The target is a bacterial 4Fe-4S ferredoxin.

Target sequence: MSEPEEKRSAPKGASVSRRTFALGAVGACAVVGLGGVKYLPSQTLCRPPGGQDEEQLVAGCVHCEKCREVCPHNAIAPAHIEQGILNARTPRMNFKSGWCDFCENEPGGPKCIAVCPTHALTEVDPTAVIIGIAELNRDWCLAAKGMGCHECVDVCTYEALELGYDNVPVVDADACNGCGACELACISLSAGSITTGATDRAIVVKPTEEAGA

Starting nanobody, numbered sequentially along the chain: EVQLVESGGGLVQPGGSLRLSCAASGFTLSRNDYIHWVRRAPGKGEELVARLVPQLGSTYYADSVKGRFTISADISKNTAYLQMNSLRVEDTAVYYCAREVVIDDEDDFVVEEFHWGQGTLVTVSS

Predicted starting complex, target first:
């Protein structure tokens, strides 16, 4: 029993062995291979409200996961090492698991900021913070295939999404704050494994730097 | 043991109603789960019939069932439902419940998995 099995509920079909194999091989050769260099650069990530200063967040985060535990929508997850060694275990948004309503009905503001013991998540105006910008992949979008989908438009409360004249959703980047409701609602991956060959949701929130590039 | 068990299928005449149930065992349904109903008609592929996103209170329905079918979940009973009204012969199929789970931890990539029930047969015929 040299290494504990990953405790996921995932069945044998999950690619656990691929990730486990890659980490095992890299562990043996971590200092020599160009394969390991992909963990040195930091991937730009969608951060919880108050985490938009990357340097402050990475320097201050003690990896306690209190922000994840307190999130009422289960939208915060730890970053993986594949997203950058310095990012590892710092908070990122996971909009497949939940969405961020900016805790707009909470008297003390965002719970993730309030609970942060080092203030790595800093005080921000929750009405002004931008987590990211939604980006539509037309190749995977059911609406772009003529199937009449408008799920992301229906859930957007910030009027950042509307149907264009061709009935495909259009993102207004000036109105979007990156709340993630559209990504959470998108059915293209679950329906697209049947109809479009999609490997991700057709609409995803991207960090502003990545979305602008 | 994680299982989804569908029930409530059977023979019904056109215009009739059925309520399918999807009972979860070995885990507790949460508002963070995605719930699907998928059907497979004889000789045909799979069709996504309905999807519930409990966190958003949002539902999706295939055009073929809009206005006739309603998806819901009762977390306290650990059960999801598909209410099927105004049934047509074309609705004859095996109906499957599916739970979409997002797995995300430090050691793995984000993985979206589907856990399927074994299906319940609905036959609509006179």
């Amino acid at each position: 029993m040299s290494e504990p099995e990953e405790k996921r509920s995932a069945p044998k079909g999950a690619s656990v062995s691929r990730r486990t194999f890659a980490l095992g091989a890299v562990g043996a050769c971590a200092v020599v291979g160009l394969g390991g260099v992909k963990y040195l650069p930091s991937q730009t990530l969608c951060r919880p409200p108050g985490g938009q200063d990357e340097e402050q967040l990475v320097a201050g985060c003690v990896h306690c996961e209190k922000c994840r535990e307190v999130c009422p929508h289960n939208a915060i997850a730890p970053a993986h090492i594949e997203q950058g060694i310095l990012n590892a275990r710092t908070p990122r948004m996971n909009f497949k698991s939940g969405w961020c309503d900016f805790c707009e009905n909470e008297p003390g503001g965002p719970k993730c900021i309030a609970v942060c013991p080092t203030h790595a998540l800093t005080e921000v105006d929750p009405t002004a913070v931008i987590i990211g910008i939604a980006e539509l992949n037309r190749d995977w979008c059911l609406a772009a295939k003529g199937m009449g989908c408008h799920e992301c438009v229906d859930v957007c409360t910030y009027e950042a999404l509307e149907l264009g004249y061709d009935n495909v959703p259009v993102v207004d980047a000036d109105a979007c704050n990156g709340c993630g409701a559209c990504e959470l609602a998108c059915i293209s991956l679950s329906a697209g494994s049947i109809t479009t060959g999609a490997t991700d949701r057709a609409i995803v929130v991207k960090p502003t730097e990545e979305a602008g590039a | 043991e994680v299982q989804l068990v569908e029930s409530g299928g059977g023979l019904v005449q056109p215009g009739g109603s059925l309520r399918l149930s999807c009972a979860a065992s070995g885990f507790t349904l949460s508002r963070n789960d995605y719930i699907h109903w998928v059907r497979r008609a004889p000789g045909k592929g799979e069709e996504l019939v309905a999807r519930l996103v409990p966190q958003l209170g949002s539902t999706y329905y295939a055009d073929s069932v809009k206005g006739r079918f309603t998806i819901s979940a009762d977390i306290s009973k650990n059960t999801a439902y598909l209410q099927m009204n105004s049934l047509r012969v074309e609705d004859t199929a095996v109906y499957y419940c599916a739970r979409e789970v997002v797995i995300d931890d430090e050691d793995d990539f984000v993985v979206e998995e589907f856990h399927w029930g074994q299906g319940t047969l609905v036959t609509v015929s006179s």

All structures and outcomes here are computed predictions, not measurements, and real binding may differ.

## R51→T and D107→E

The binder's R51, in CDR2, hydrogen-bonds to the target's A185 backbone and touches I187, but lies near the similarly charged R201. D107, in CDR3, grazes target H80. What happens with R51→T and D107→E?

The variant scores below the starting design, which remains the parent sequence. No reliable binding pose emerges, but the arginine's contacts may outweigh its charge repulsion.

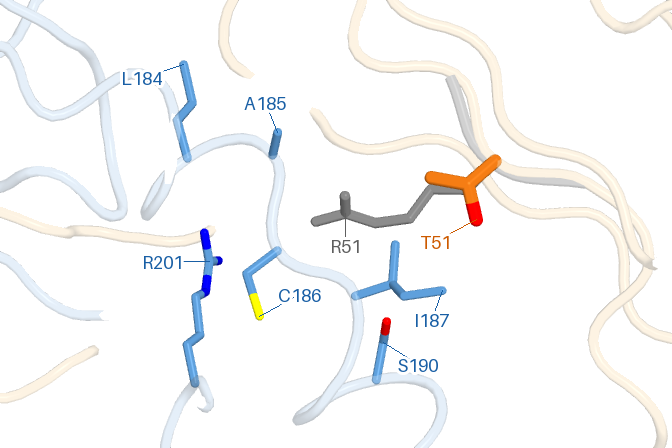
R51→T, with the old side chain gray, the new one orange, and target residues including A185, I187 and R201 blue. Here and below, any dashes link polar atoms that lie close in one sampled model; the text follows the consensus of the predictions, so the two can differ.

## Q55→V and E112→D

In CDR2, Q55 hydrogen-bonds to the target's S97 backbone and touches L184. In CDR3, E112 forms a salt bridge with target R201 and rests against K96 and L189. Do the shorter side chains of Q55→V and E112→D suit these sites?

They are predicted to weaken binding greatly. The binder cannot be placed with confidence; possibly valine's inability to make the hydrogen bond and aspartate's shorter reach both matter.

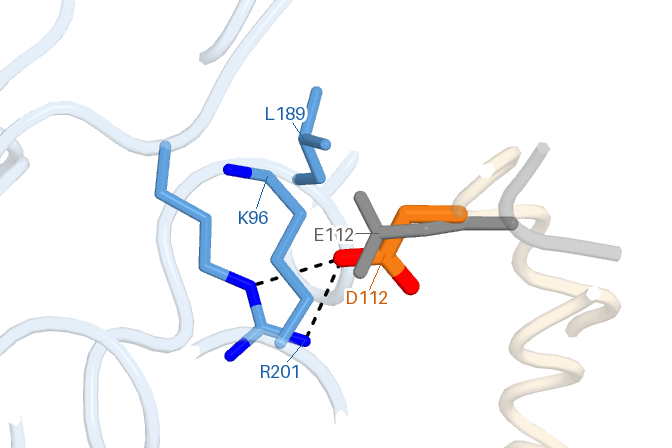
E112→D beside target K96, L189 and R201.

## Y34→F and V101→E

Y34, in CDR1, lies against target L184 and hydrogen-bonds to R201 and the K96 and L184 backbones. V101, in CDR3, has no stable target contact. How do Y34→F and V101→E fare?

The pair is predicted to boost binding greatly, and the variant becomes the parent sequence. F34 still touches target L184 without the hydrogen bonds, while E101 finds no lasting partner. Binder Q55 gains contact with target H73 and binder L56 with target A181, although the binder's R51 and D108 lose contacts. Removing the hydroxyl may let CDR2 settle better, but neither mutation is tested alone.

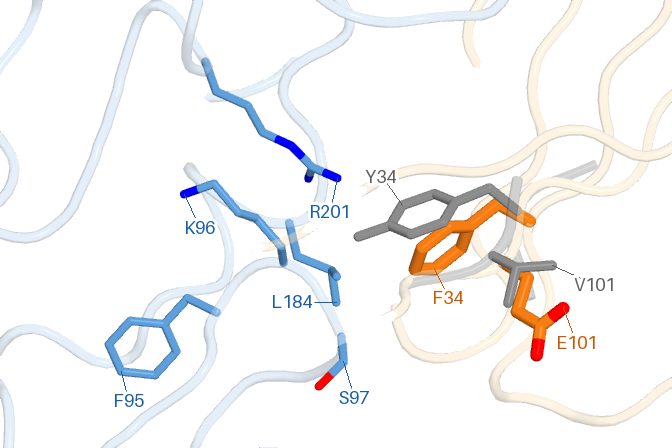
Y34→F and V101→E, with target K96, L184 and R201.

## R31→P and V110→D

R31, in CDR1, brushes target P72 and H73, while V110, in CDR3, leans on target K96. What follows from R31→P and V110→D?

This combination is computed to be favorable, and both mutations join the parent sequence. P31 makes no stable contact, but in a shifted pose D110 forms a salt bridge with target R92 and a hydrogen bond with N94. Binder D104 also pairs with target R68. Matching acids to these arginines plausibly helps, though proline may contribute by stiffening CDR1.

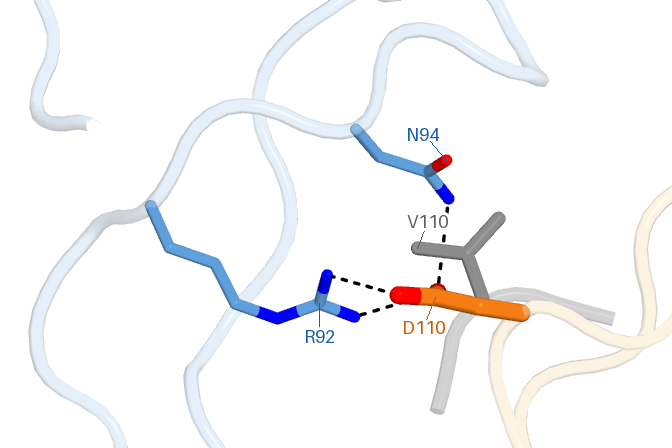
V110→D beside target R92 and N94.

## L56→Y and V102→Y

L56, in CDR2, nestles among target W99, A181, L184 and A185. V102, in CDR3, touches target K96 and S97. What do the aromatic rings of L56→Y and V102→Y bring?

The variant scores far below the parent sequence. Its pose is uncertain, but tyrosine may be too bulky for one or both sites.

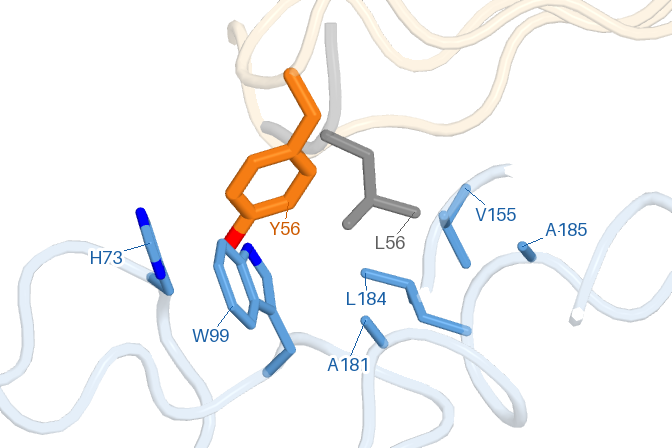
L56→Y among target W99, A181, L184 and A185.

## F34→S and R51→M

Binder F34 now rests on target S97 and L184, and binder R51 hydrogen-bonds to that leucine's backbone. How does the interface respond to F34→S and R51→M?

Predicted binding diminishes sharply. The binder adopts a different pose, with S34 skimming target S190 and M51 against target L142 and A191. Losing both the ring and the hydrogen bond probably loosens the hold around target L184.

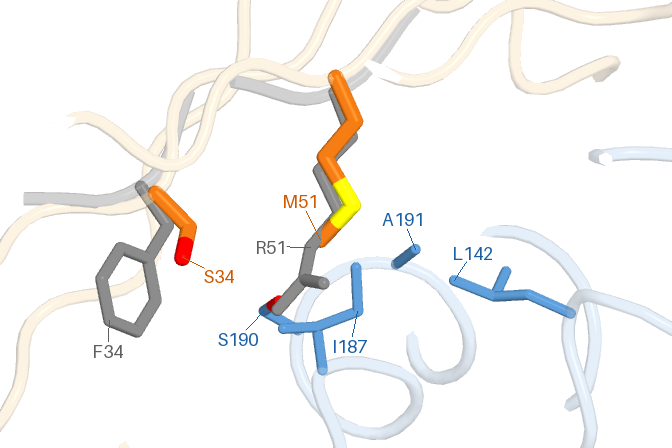
R51→M and F34→S, with target L142, S190 and A191.

## N32→H and D105→T

N32, in CDR1, lightly touches target P72, H73 and N74, and D105, in CDR3, just reaches target H80. Do N32→H and D105→T make a difference?

They are computed to be strongly unfavorable. H32 settles against target H73 and N74, but the pose shifts and binder Q55 loses its hydrogen bond to the H73 backbone. The new contact may displace a more useful one.

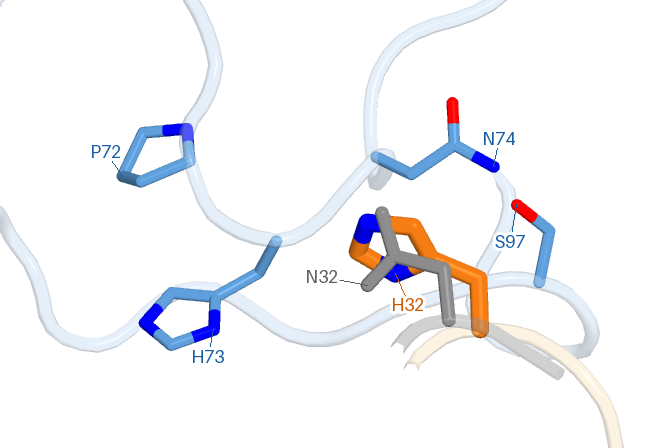
N32→H near target P72, H73 and N74.

## S58→F and D104→Y

S58, in CDR2, grazes target V155. Binder D104 pairs with target R68 and hydrogen-bonds to H80. What is the effect of S58→F and D104→Y?

Together they are predicted to be very damaging. F58 lies against target E151 and V155, and Y104 against target P78 and H80, in a shifted pose. The added packing seems a poor trade for the aspartate's polar bonds.

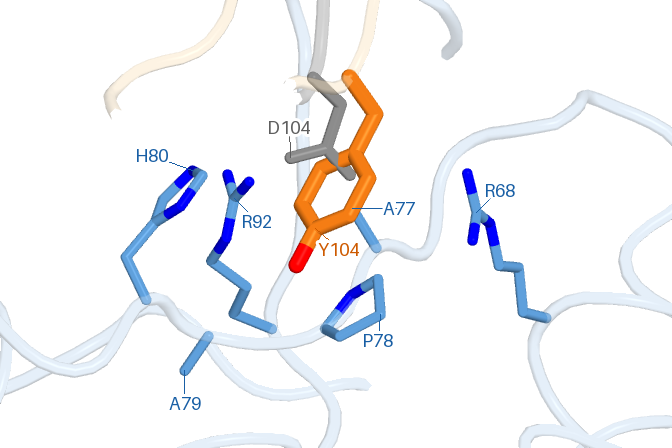
D104→Y beside target R68, P78 and H80.

## L56→F and F109→H

Binder L56 occupies the hydrophobic patch beside target W99, while F109, in CDR3, covers target H80, E82 and Q83. Where do L56→F and F109→H leave the design?

It scores far below the parent sequence. The pose shifts, F56 keeps most of leucine's partners but loses target A185, and H109 has no stable contact. Poorer fit at either site could be responsible.

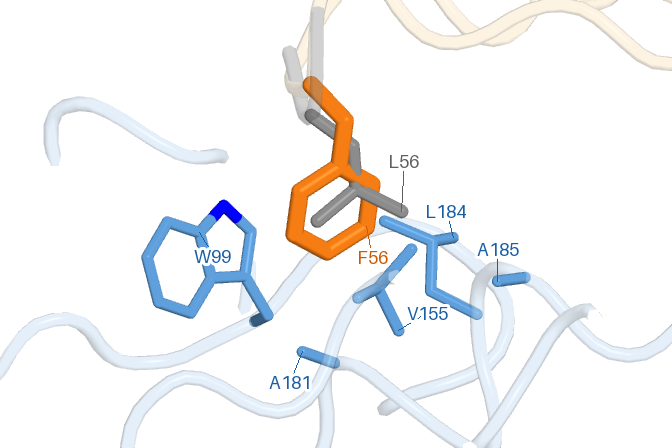
L56→F among target W99, A181, L184 and A185.

## R51→D and D104→N

Binder R51 bonds to the target's L184 backbone near the positive R201, and binder D104 engages target R68 and H80. R51→D reverses one charge and D104→N removes the other. Does that help or hurt?

Binding is predicted to weaken markedly, and no dependable pose is found. Aspartate cannot donate arginine's hydrogen bond, nor can asparagine form a salt bridge, so either loss may contribute.

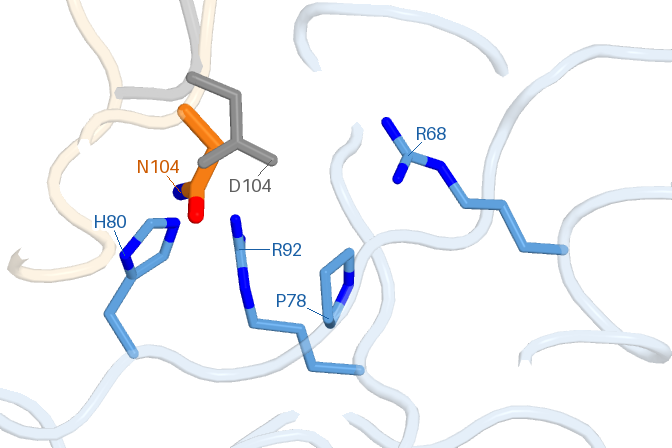
D104→N near target R68, H80 and R92.

## N32→V and F109→H

Binder N32 sits at the edge of target P72, H73 and N74, and binder F109 rests on target H80, E82 and Q83. What if N32→V accompanies F109→H?

The result is computed to be highly unfavorable. H109 hydrogen-bonds to target H80 and E82, yet the binder shifts and its Q55 lets go of target H73. New hydrogen bonds apparently need not offset losses elsewhere.

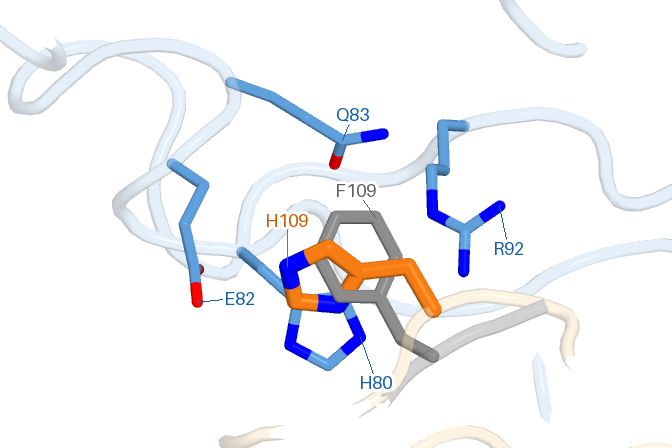
F109→H beside target H80, E82 and Q83.

## D105→P and F114→L

In CDR3, D105 and F114 make only glancing contact with target H80 and S190, respectively. How do D105→P and F114→L compare?

The variant scores far below the parent sequence. P105 brushes target P78, L114 has no steady partner, and binder D104 loses its hydrogen bond to target H80 as the pose shifts. Proline may distort the loop at its neighbor's expense.

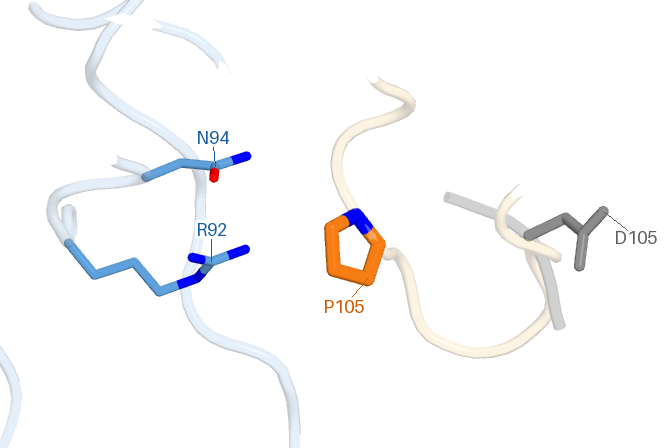
D105→P, with target R92 and N94.

## F109→H and D110→V

Binder F109 contacts target H80, E82 and Q83, and its neighbor D110 bonds to target R92 and N94. What comes of F109→H with D110→V, which restores the original valine?

This pair is predicted to diminish binding. H109 lacks stable contacts, V110 returns to target K96, and binder D104 loses its salt bridge to target R68. That bridge arrives and leaves with D110, suggesting that the two acids work together.

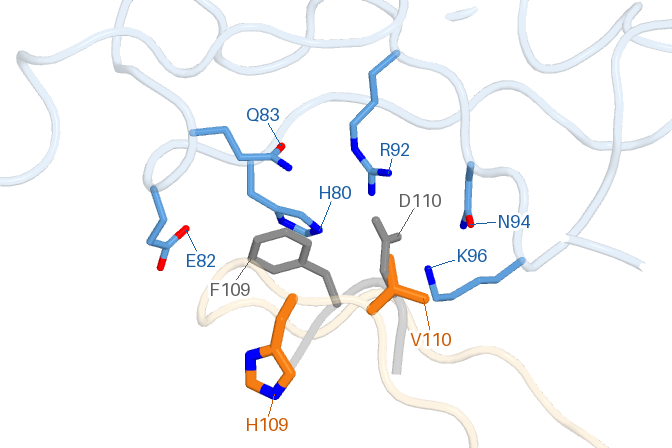
D110→V and F109→H, with target H80, E82, R92, N94 and K96.

## Q55→M and F114→I

Binder Q55 hydrogen-bonds to the target's H73 and S97 backbones and lies against H73 and W99. Binder F114 skims target S190. How do Q55→M and F114→I perform?

They are predicted to be severely damaging, leaving the pose unresolved. Methionine, like valine earlier, lacks glutamine's amide, which may be needed to hold the target backbone.

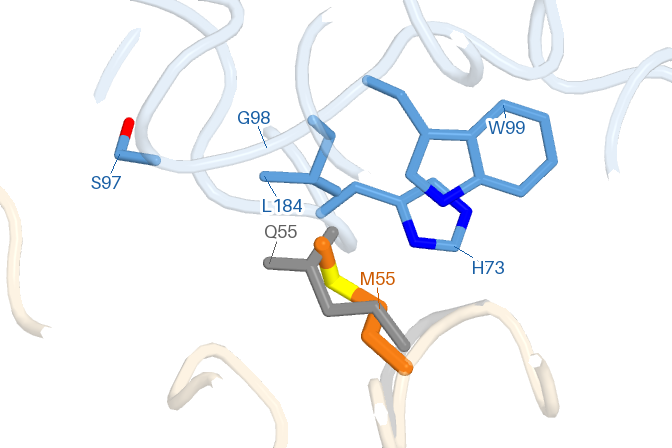
Q55→M near target H73, S97 and W99.

## L56→F and F109→Y

Binder L56 meets target W99, A181, L184 and A185, and binder F109 meets target H80, E82 and Q83. What happens when L56→F comes with F109→Y, which adds only a hydroxyl?

A large loss of binding is predicted. With no trustworthy pose the cause is unclear, though crowding at position 56 would fit every aromatic replacement tried there.

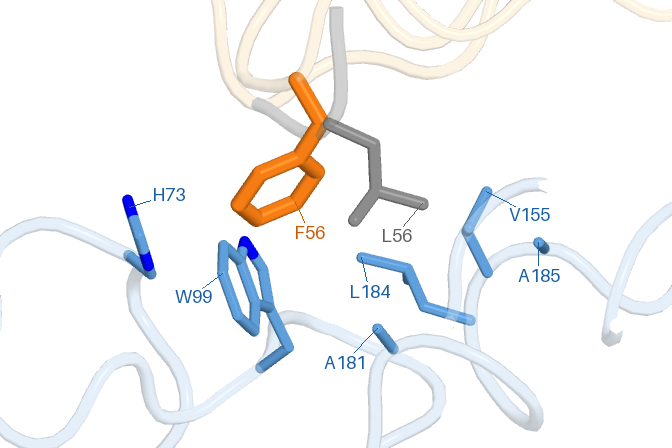
L56→F, with target W99, A181, L184 and A185.

## What the target wants

The best design carries R31→P, Y34→F, V101→E and V110→D. It scores far above the start, and its interface is predicted with confidence.

Final sequence: EVQLVESGGGLVQPGGSLRLSCAASGFTLSPNDFIHWVRRAPGKGEELVARLVPQLGSTYYADSVKGRFTISADISKNTAYLQMNSLRVEDTAVYYCAREEVIDDEDDFDVEEFHWGQGTLVTVSS

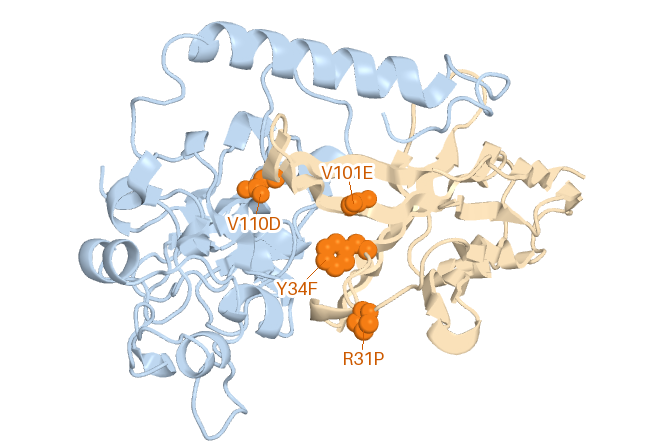
The final complex, with the target pale blue, the binder pale orange and the mutated side chains as orange spheres.

The predictions favor hydrophobic packing around target L184 by binder F34, V53 and L56, flanked by backbone hydrogen bonds from binder R51 and Q55. They also favor CDR3 acids facing target arginines: E100 and E112 with R201, D104 with R68, and D110 with R92. Further packing comes from binder F109 on target H80, E82 and Q83, Y60 on target E151 and I187, V102 on target K96 and S97, and framework L48 on target S190 and A191.

Because the mutations come in pairs, lessons about single positions remain inferences. Still, the predictions argue against aromatic rings at binder position 56, more polar rings at 109, replacing R51 or Q55, and removing the charge at 104 or 110. Even lightly touching positions such as 32, 105 and 114 call for caution, since every variant that changes them scores far lower.